# Designing a minibinder for a DUF5405 protein

The target is a DUF5405 domain-containing protein from Roseburia intestinalis.

Target sequence: MDKLVVELQDGYFVEIDSLNHTLRQRYAGQDKDGNEKESVRTIGYFGDMKQCIKALLERYPRELSEKAQISFDEYLELLDKAYMRSEQLVNRIGKRQGEI

Starting binder: GEKAAKIKAAFAARIVLVVAKIISTSPSKVFSSKEEAEDLFDFIIDIIKDLIKEVKDDESDELSEILEKILKNLKSFKKKFVNS

Structure prediction before any mutation:
């Protein structure tokens, strides 16, 4: 069964097949020996991408509130990255990839 | 205060990065129609507008200025994508 995987931010991704849009999250944990272990949790099953994003956005305020120790430099870097990405979106649609 | 404004700006930035990832994957595969895509962009734009207002109320002008530039780009992208 072929699945489209849409990688998002903060370990979130969406798996799309003929039945579902499934929102999942990779996160870091540790095994019994203290070694780093990547785990995956399923957030939910949805009918389209908008519903996946709504569910994701409901989780972010809690996660950010629990990790309230964001440095000023880290903060500005995140905003600059977001701004650059938004400019890339506008430029890409204007040029049509692969056709100039 | 200032901590609250930083959390709101961080939330807005992550939203923008999520949208960028969705668009970069393949809009034709992700969305079944331009209407579906427009609905998502309208939802996102409204959230960003509300966050900008809250950041301004916390008197974080530097943060709100960057967020407004981002909002302008999102609106421009939506307009071009929907009308293309």
């Amino acid at each position: 069964m072929d699945k489209l995987v849409v990688e998002l931010q903060d370990g979130y991704f969406v798996e799309i097949d003929s039945l579902n849009h499934t929102l999942r999250q990779r996160y870091a944990g540790q095994d019994k020996d203290g070694n780093e272990k990547e785990s995956v949790r399923t957030i939910g099953y949805f009918g389209d991408m908008k519903q996946c994003i709504k569910a994701l956005l409901e989780r972010y305020p809690r996660e950010l509130s629990e990790k309230a120790q964001i440095s000023f430099d880290e903060y500005l870097e995140l905003l600059d990255k977001a701004y650059m990405r938004s400019e890339q979106l506008v430029n890409r649609i204007g040029k049509r990839q692969g056709e100039i | 205060g200032e901590k609250a404004a930083k959390i709101k700006a961080a939330f807005a930035a992550r939203i923008v990065l999520v949208v960028a990832k969705i668009i970069s994957t393949s809009p034709s595969k992700v969305f079944s129609s331009k209407e579906e895509a427009e609905d998502l962009f309208d939802f996102i734009i409204d959230i960003i507008k509300d966050l900008i207002k809250e950041v301004k109320d916390d008197e974080s002008d530097e943060l709100s200025e960057i967020l407004e530039k981002i909002l302008k780009n999102l609106k421009s992208f939506k307009k071009k994508f929907v009308n293309s």

All structures and binding outcomes here are computational predictions, and none has been measured.

## A20->M

A20, in the binder's first helix, rests against the target's L89. The methionine mutant is predicted to interact more strongly than the starting design and becomes the current lead. M20 still touches L89 and also reaches target residues R85 and S86. Its long, flexible side chain probably covers helix surface that alanine leaves open.

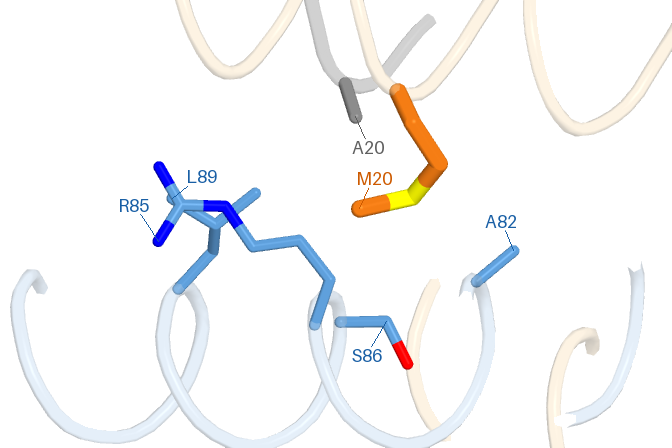
A20->M near the target's A82, R85, S86 and L89, with the old side chain gray, the new one orange and target residues blue. These views use one predicted model apiece and draw its polar contacts as dashes; the discussion ignores those that don't recur across predictions.

## R14->K and S24->L

Both positions are in helix 1. R14 forms a salt bridge with the target's D10 and touches Y60, but sits near the like-charged K67. S24 only grazes the target's R85 and L89. Predicted binding improves, so this mutant becomes the current lead, carrying both substitutions forward with M20.

K14 keeps the salt bridge and the Y60 contact without the close approach to K67, while L24 settles against L89. Less repulsion and more hydrophobic burial are both plausible, and the pairing prevents us from crediting either.

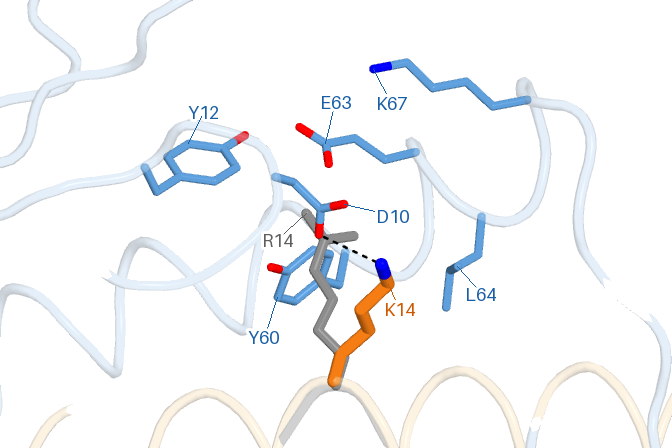
R14->K with the target's D10, Y60 and K67.

## K21->E

K21, in helix 1, lies against the target's L8. With glutamate here, predicted affinity falls far below the current lead's. E21 still touches L8 and gains no salt bridge with the nearby R85. The contacts do not explain the drop, though a negative charge may be unwelcome near the target's acidic E7.

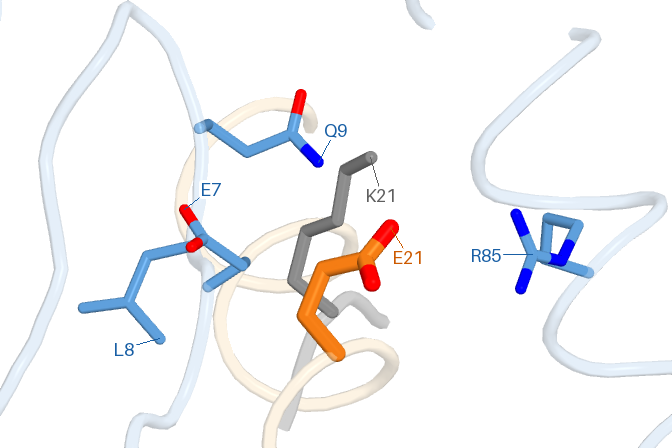
K21->E with the target's E7, L8, Q9 and R85.

## I15->A and S84->Q

I15, in helix 1, contacts the target's L57, while the binder's terminal S84 has no steady partner. The modelled interaction loses strength against the current lead. A15 still touches L57, and Q84 brushes the target's I93 and R96. Alanine presumably buries less surface than isoleucine, but either substitution could be responsible.

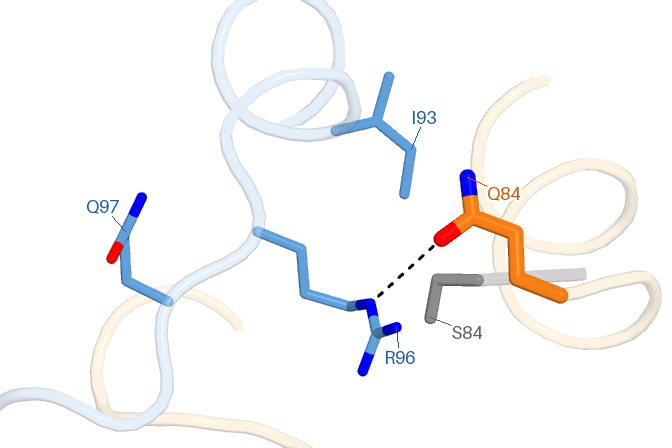
S84->Q with the target's I93, R96 and Q97.

## S84->Q

Here only the unengaged terminal serine changes. Predicted binding worsens, and Q84 merely skims the target's Q97, which offers no clear reason. Because this substitution is unfavorable alone, the previous loss cannot be pinned on A15.

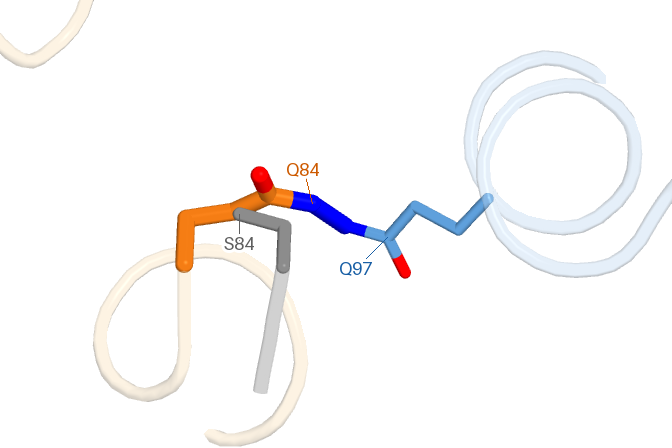
S84->Q beside the target's Q97.

## S26->Y and I66->R

The binder's loop residue S26 makes no lasting contact, whereas I66, in helix 3, nestles against the target's L79, D80 and Y83. Affinity is predicted to fall sharply relative to the current lead.

Y26 just reaches the target's L4. R66 touches L76 and L79 and forms a salt bridge with D80, but leaves Y83. An ion pair may be poor compensation for lost hydrophobic packing, although the tyrosine could also contribute.

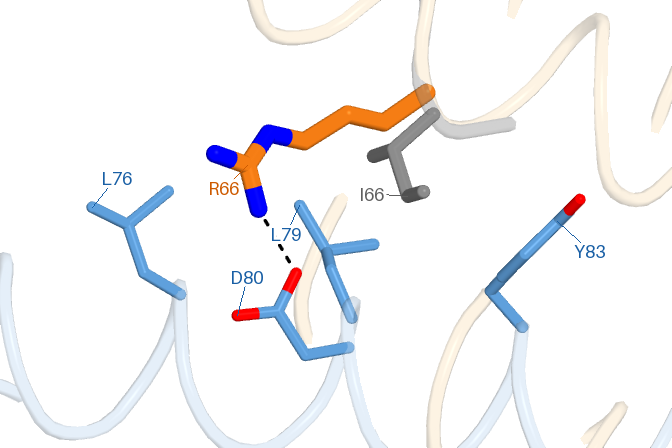
I66->R with the target's L76, L79, D80 and Y83.

## F11->V

F11, in helix 1, sets its ring against the target's Y60. The valine mutant's computed interaction is far weaker than the current lead's. V11 touches both Y60 and P61, while the neighboring binder residue A10 loses the target's L64. A small branched side chain probably cannot replace a broad aromatic face, even when it gains a neighbor.

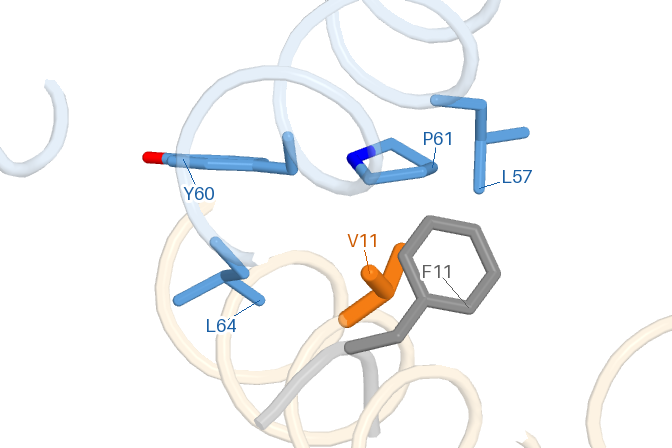
F11->V with the target's L57, Y60, P61 and L64.

## F11->V and I70->L

The replacement of F11, which contacts the target's Y60, is now paired with one in helix 3, where I70 touches the target's L79 and Y83. Predicted binding worsens greatly. V11 again meets Y60 and P61, and L70 trades its former partners for A82. Valine alone already brings a large loss, so we learn only that leucine does not rescue it.

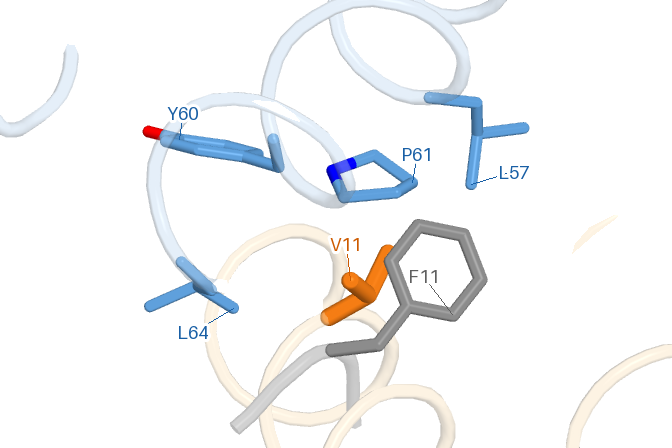
F11->V, from the double mutant, with the target's L57, Y60, P61 and L64.

## L24->M

L24, near the end of helix 1, leans on the target's L89. With methionine, expected affinity falls below the current lead's. M24 keeps the same partner, but the binder's I66 loses the target's D80 and Y83. Leucine's more compact shape may fit better, though the local contacts cannot confirm that.

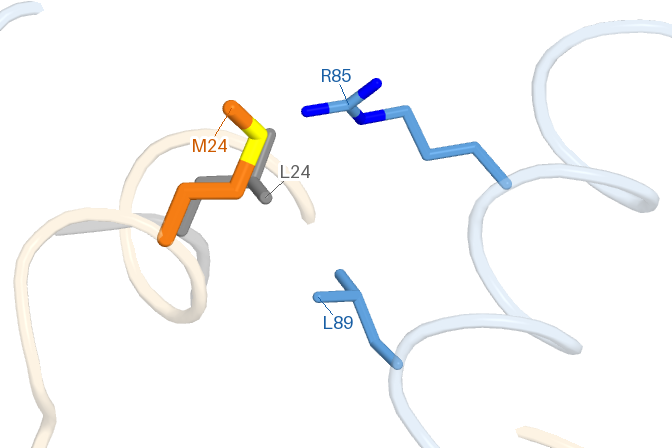
L24->M with the target's R85 and L89.

## A10->Q and I66->R

A10, in helix 1, sits against the target's L64 and Y75, and I66 against its L79, D80 and Y83. The modelled interaction loses much of the current lead's strength.

The binder shifts on the target. Q10 now hydrogen-bonds to the backbone of the target's I70 and touches F72, while R66 touches F72 and pairs with D73. Glutamine may be too large for alanine's niche, but either substitution could drive the movement.

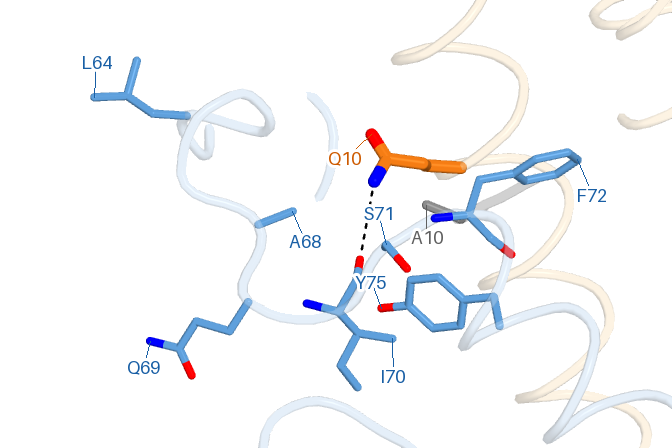
A10->Q with the target's L64, I70, F72 and Y75.

## S60->N

S60 lies in the loop before the binder's third helix, with no consistent target contact. Binding is predicted to worsen with asparagine. N60 makes only a glancing contact with the target's F72, and the binder's E36 loses its hydrogen bond to the backbone of the target's M49. Nothing local accounts for the loss, though altered loop geometry is possible.

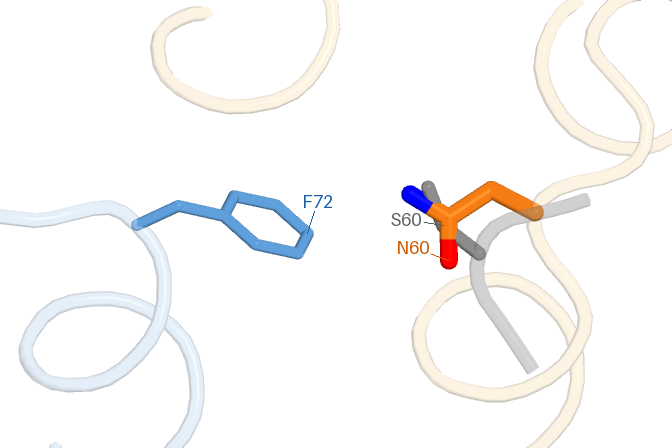
S60->N beside the target's F72.

## V16->F and T25->L

In helix 1, V16 touches the target's L79 and T25 touches its V6. Computed affinity drops relative to the current lead. F16 reaches the target's A82, Y83 and S86 in place of L79, and L25 stays on V6. The binder's I15 also loses L57. Extra bulk may disturb how the helix sits, but the two effects cannot be separated.

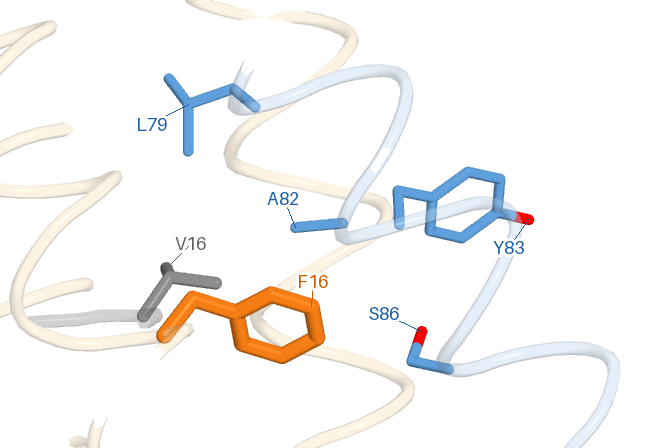
V16->F with the target's L79, A82, Y83 and S86.

## E62->K

E62, early in helix 3, lies against the target's L76. The lysine mutant is predicted to interact more weakly than the current lead. K62 retains that contact, probably through its hydrocarbon stem, but the binder shifts and its A9 and A10 lose the target's F72 and L64, respectively. The charge reversal may favor a different placement.

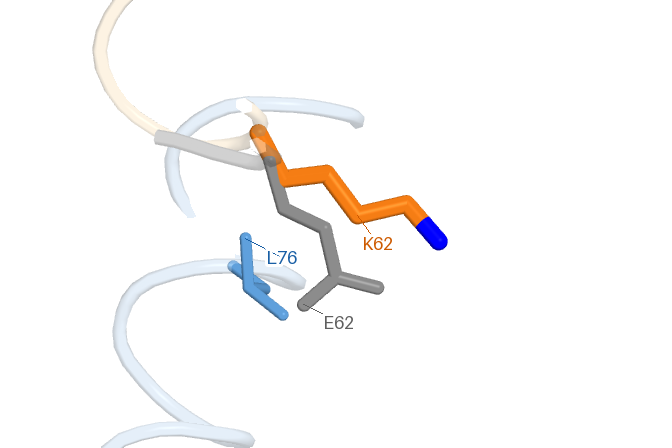
E62->K beside the target's L76.

## D39->V and F81->L

D39, in helix 2, forms a salt bridge with the target's K50, and F81, in helix 3, touches its I93. Modelled binding worsens. V39 remains against K50 but cannot pair with its charge, and L81 has no stable hold on the target. Each substitution removes an interaction, so either or both could matter.

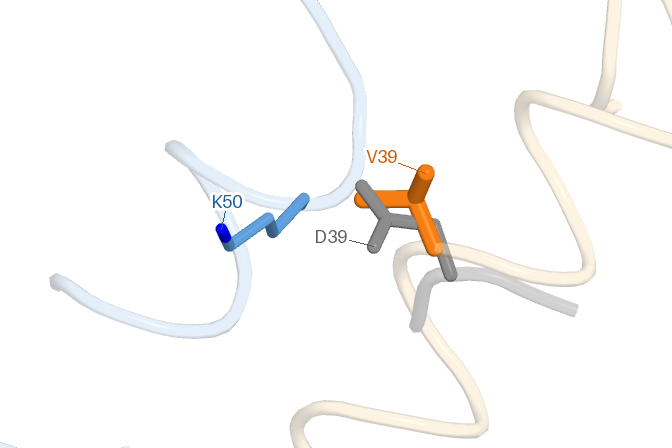
D39->V beside the target's K50.

## I15->A and I66->R

I15 touches the target's L57, and I66 its L79, D80 and Y83. Predicted affinity falls far short of the current lead's. A15 keeps L57, while R66 again bridges to D80 and touches L76 and L79 but not Y83. Arginine here has now accompanied large losses with three different partner substitutions, making it the likely culprit, though it has not been tested alone.

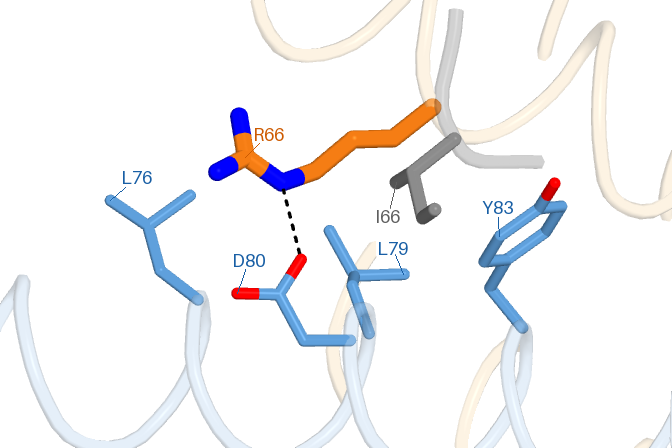
I66->R with the target's L76, L79, D80 and Y83.

## L40->E and S84->H

L40, in helix 2, fits against the target's K50 and I53, while S84 is unengaged. The predicted interaction is far weaker than the current lead's, and no reliable binding arrangement emerges, so there are no new contacts to inspect. Burying a charge against I53 is a plausible cause, but the histidine cannot be excluded.

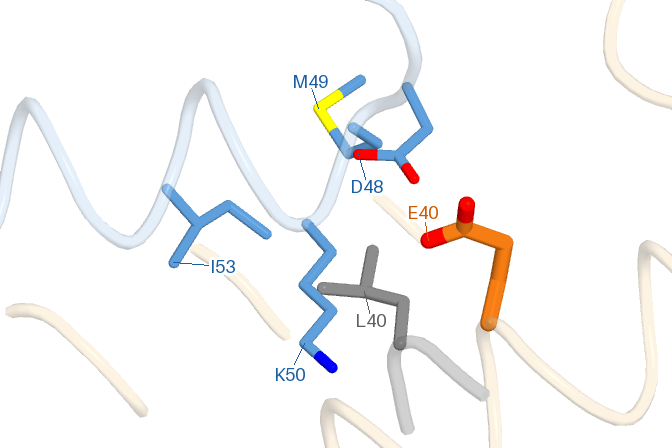
L40->E with the target's D48, M49, K50 and I53.

## F43->L

F43, in helix 2, spans the target's K50 and K54. Binding is expected to worsen greatly with leucine. L43 touches only K54, and the salt bridge between the binder's D39 and K50 disappears. The ring probably covers the hydrocarbon stems of both lysines and may help position K50 for that bridge.

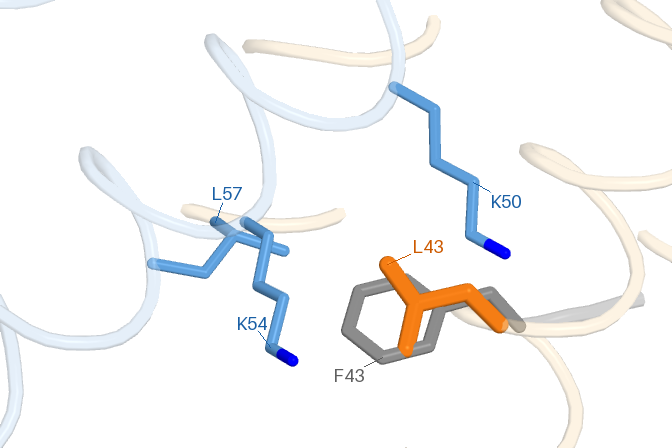
F43->L with the target's K50, K54 and L57.

## K29->M

K29, in the loop after helix 1, lightly brushes the target's L4. Computed affinity falls steeply against the current lead. M29 makes fuller contact with L4, yet the binder's distant I66 and F81 lose the target's Y83 and I93, respectively. The cause is unclear, but an added hydrophobic contact evidently does not guarantee a better prediction.

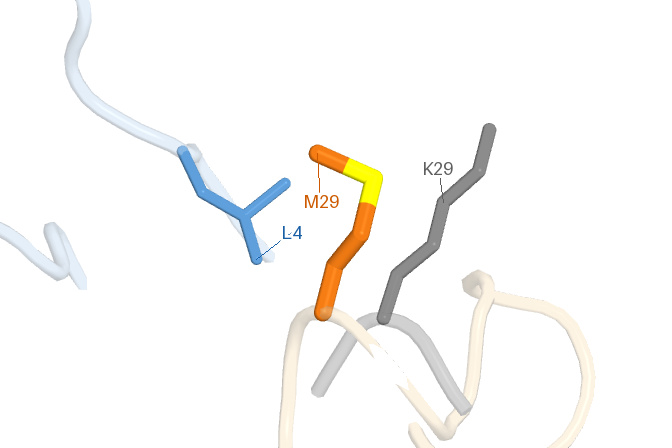
K29->M beside the target's L4.

## E62->D

This substitution shortens E62, which rests on the target's L76, while keeping its charge. The modelled interaction loses a great deal of strength against the current lead. D62 hardly reaches L76. Lysine kept that contact and cost less, which suggests that length matters here, with glutamate offering the best combination of reach and charge among the three.

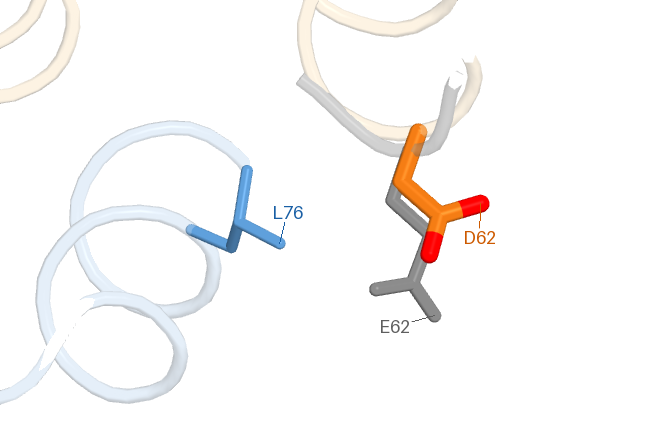
E62->D beside the target's L76.

## The final design

The best design overall carries A20->M, R14->K and S24->L. It is predicted to bind far better than the starting design, with a confidently modelled interface.

Final binder: GEKAAKIKAAFAAKIVLVVMKIILTSPSKVFSSKEEAEDLFDFIIDIIKDLIKEVKDDESDELSEILEKILKNLKSFKKKFVNS

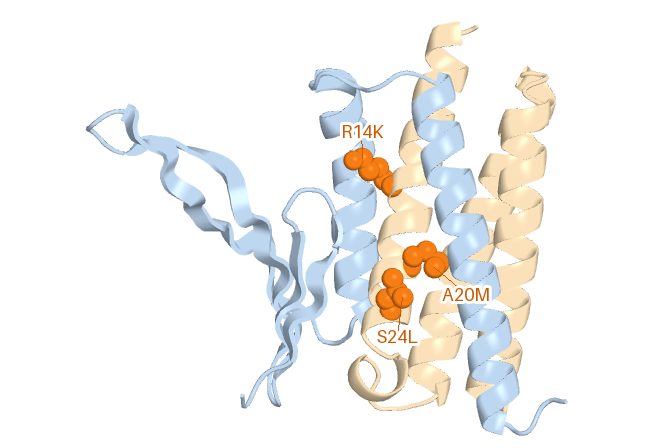
The final complex, with the target pale blue, the binder pale orange and side chains that differ from the start shown as orange spheres.

## What this target wants from a binder

The predictions favor well-fitted hydrophobic packing from all three binder helices. In helix 1, they favor an aromatic F11 against the target's Y60 and a long M20 along its R85 and S86. Leucine at binder position 24 suits the target's L89 better than methionine, and lysine at 21 does far better than glutamate. K14 supplies a positive partner for the target's D10, although its advantage over arginine is not isolated.

In helix 2, they favor an aromatic F43 across the target's K50 and K54. Less direct evidence supports a hydrophobic L40 against I53 and an acidic D39 paired with K50. In helix 3, they favor E62 reaching the target's L76 and, more tentatively, hydrophobic I66 and I70 on L79 and Y83, with F81 on I93.

The predictions argue against shrinking the aromatics at binder positions 11 and 43, shortening E62 or reversing the charge at 21 or 62. They also caution against putting charges at hydrophobic positions 40 and 66 or bulk at 10 and 16, though those substitutions come only in pairs. None of the tested attempts at binder positions 29, 60 and 84 improves predicted binding, so a new peripheral contact is not enough on its own.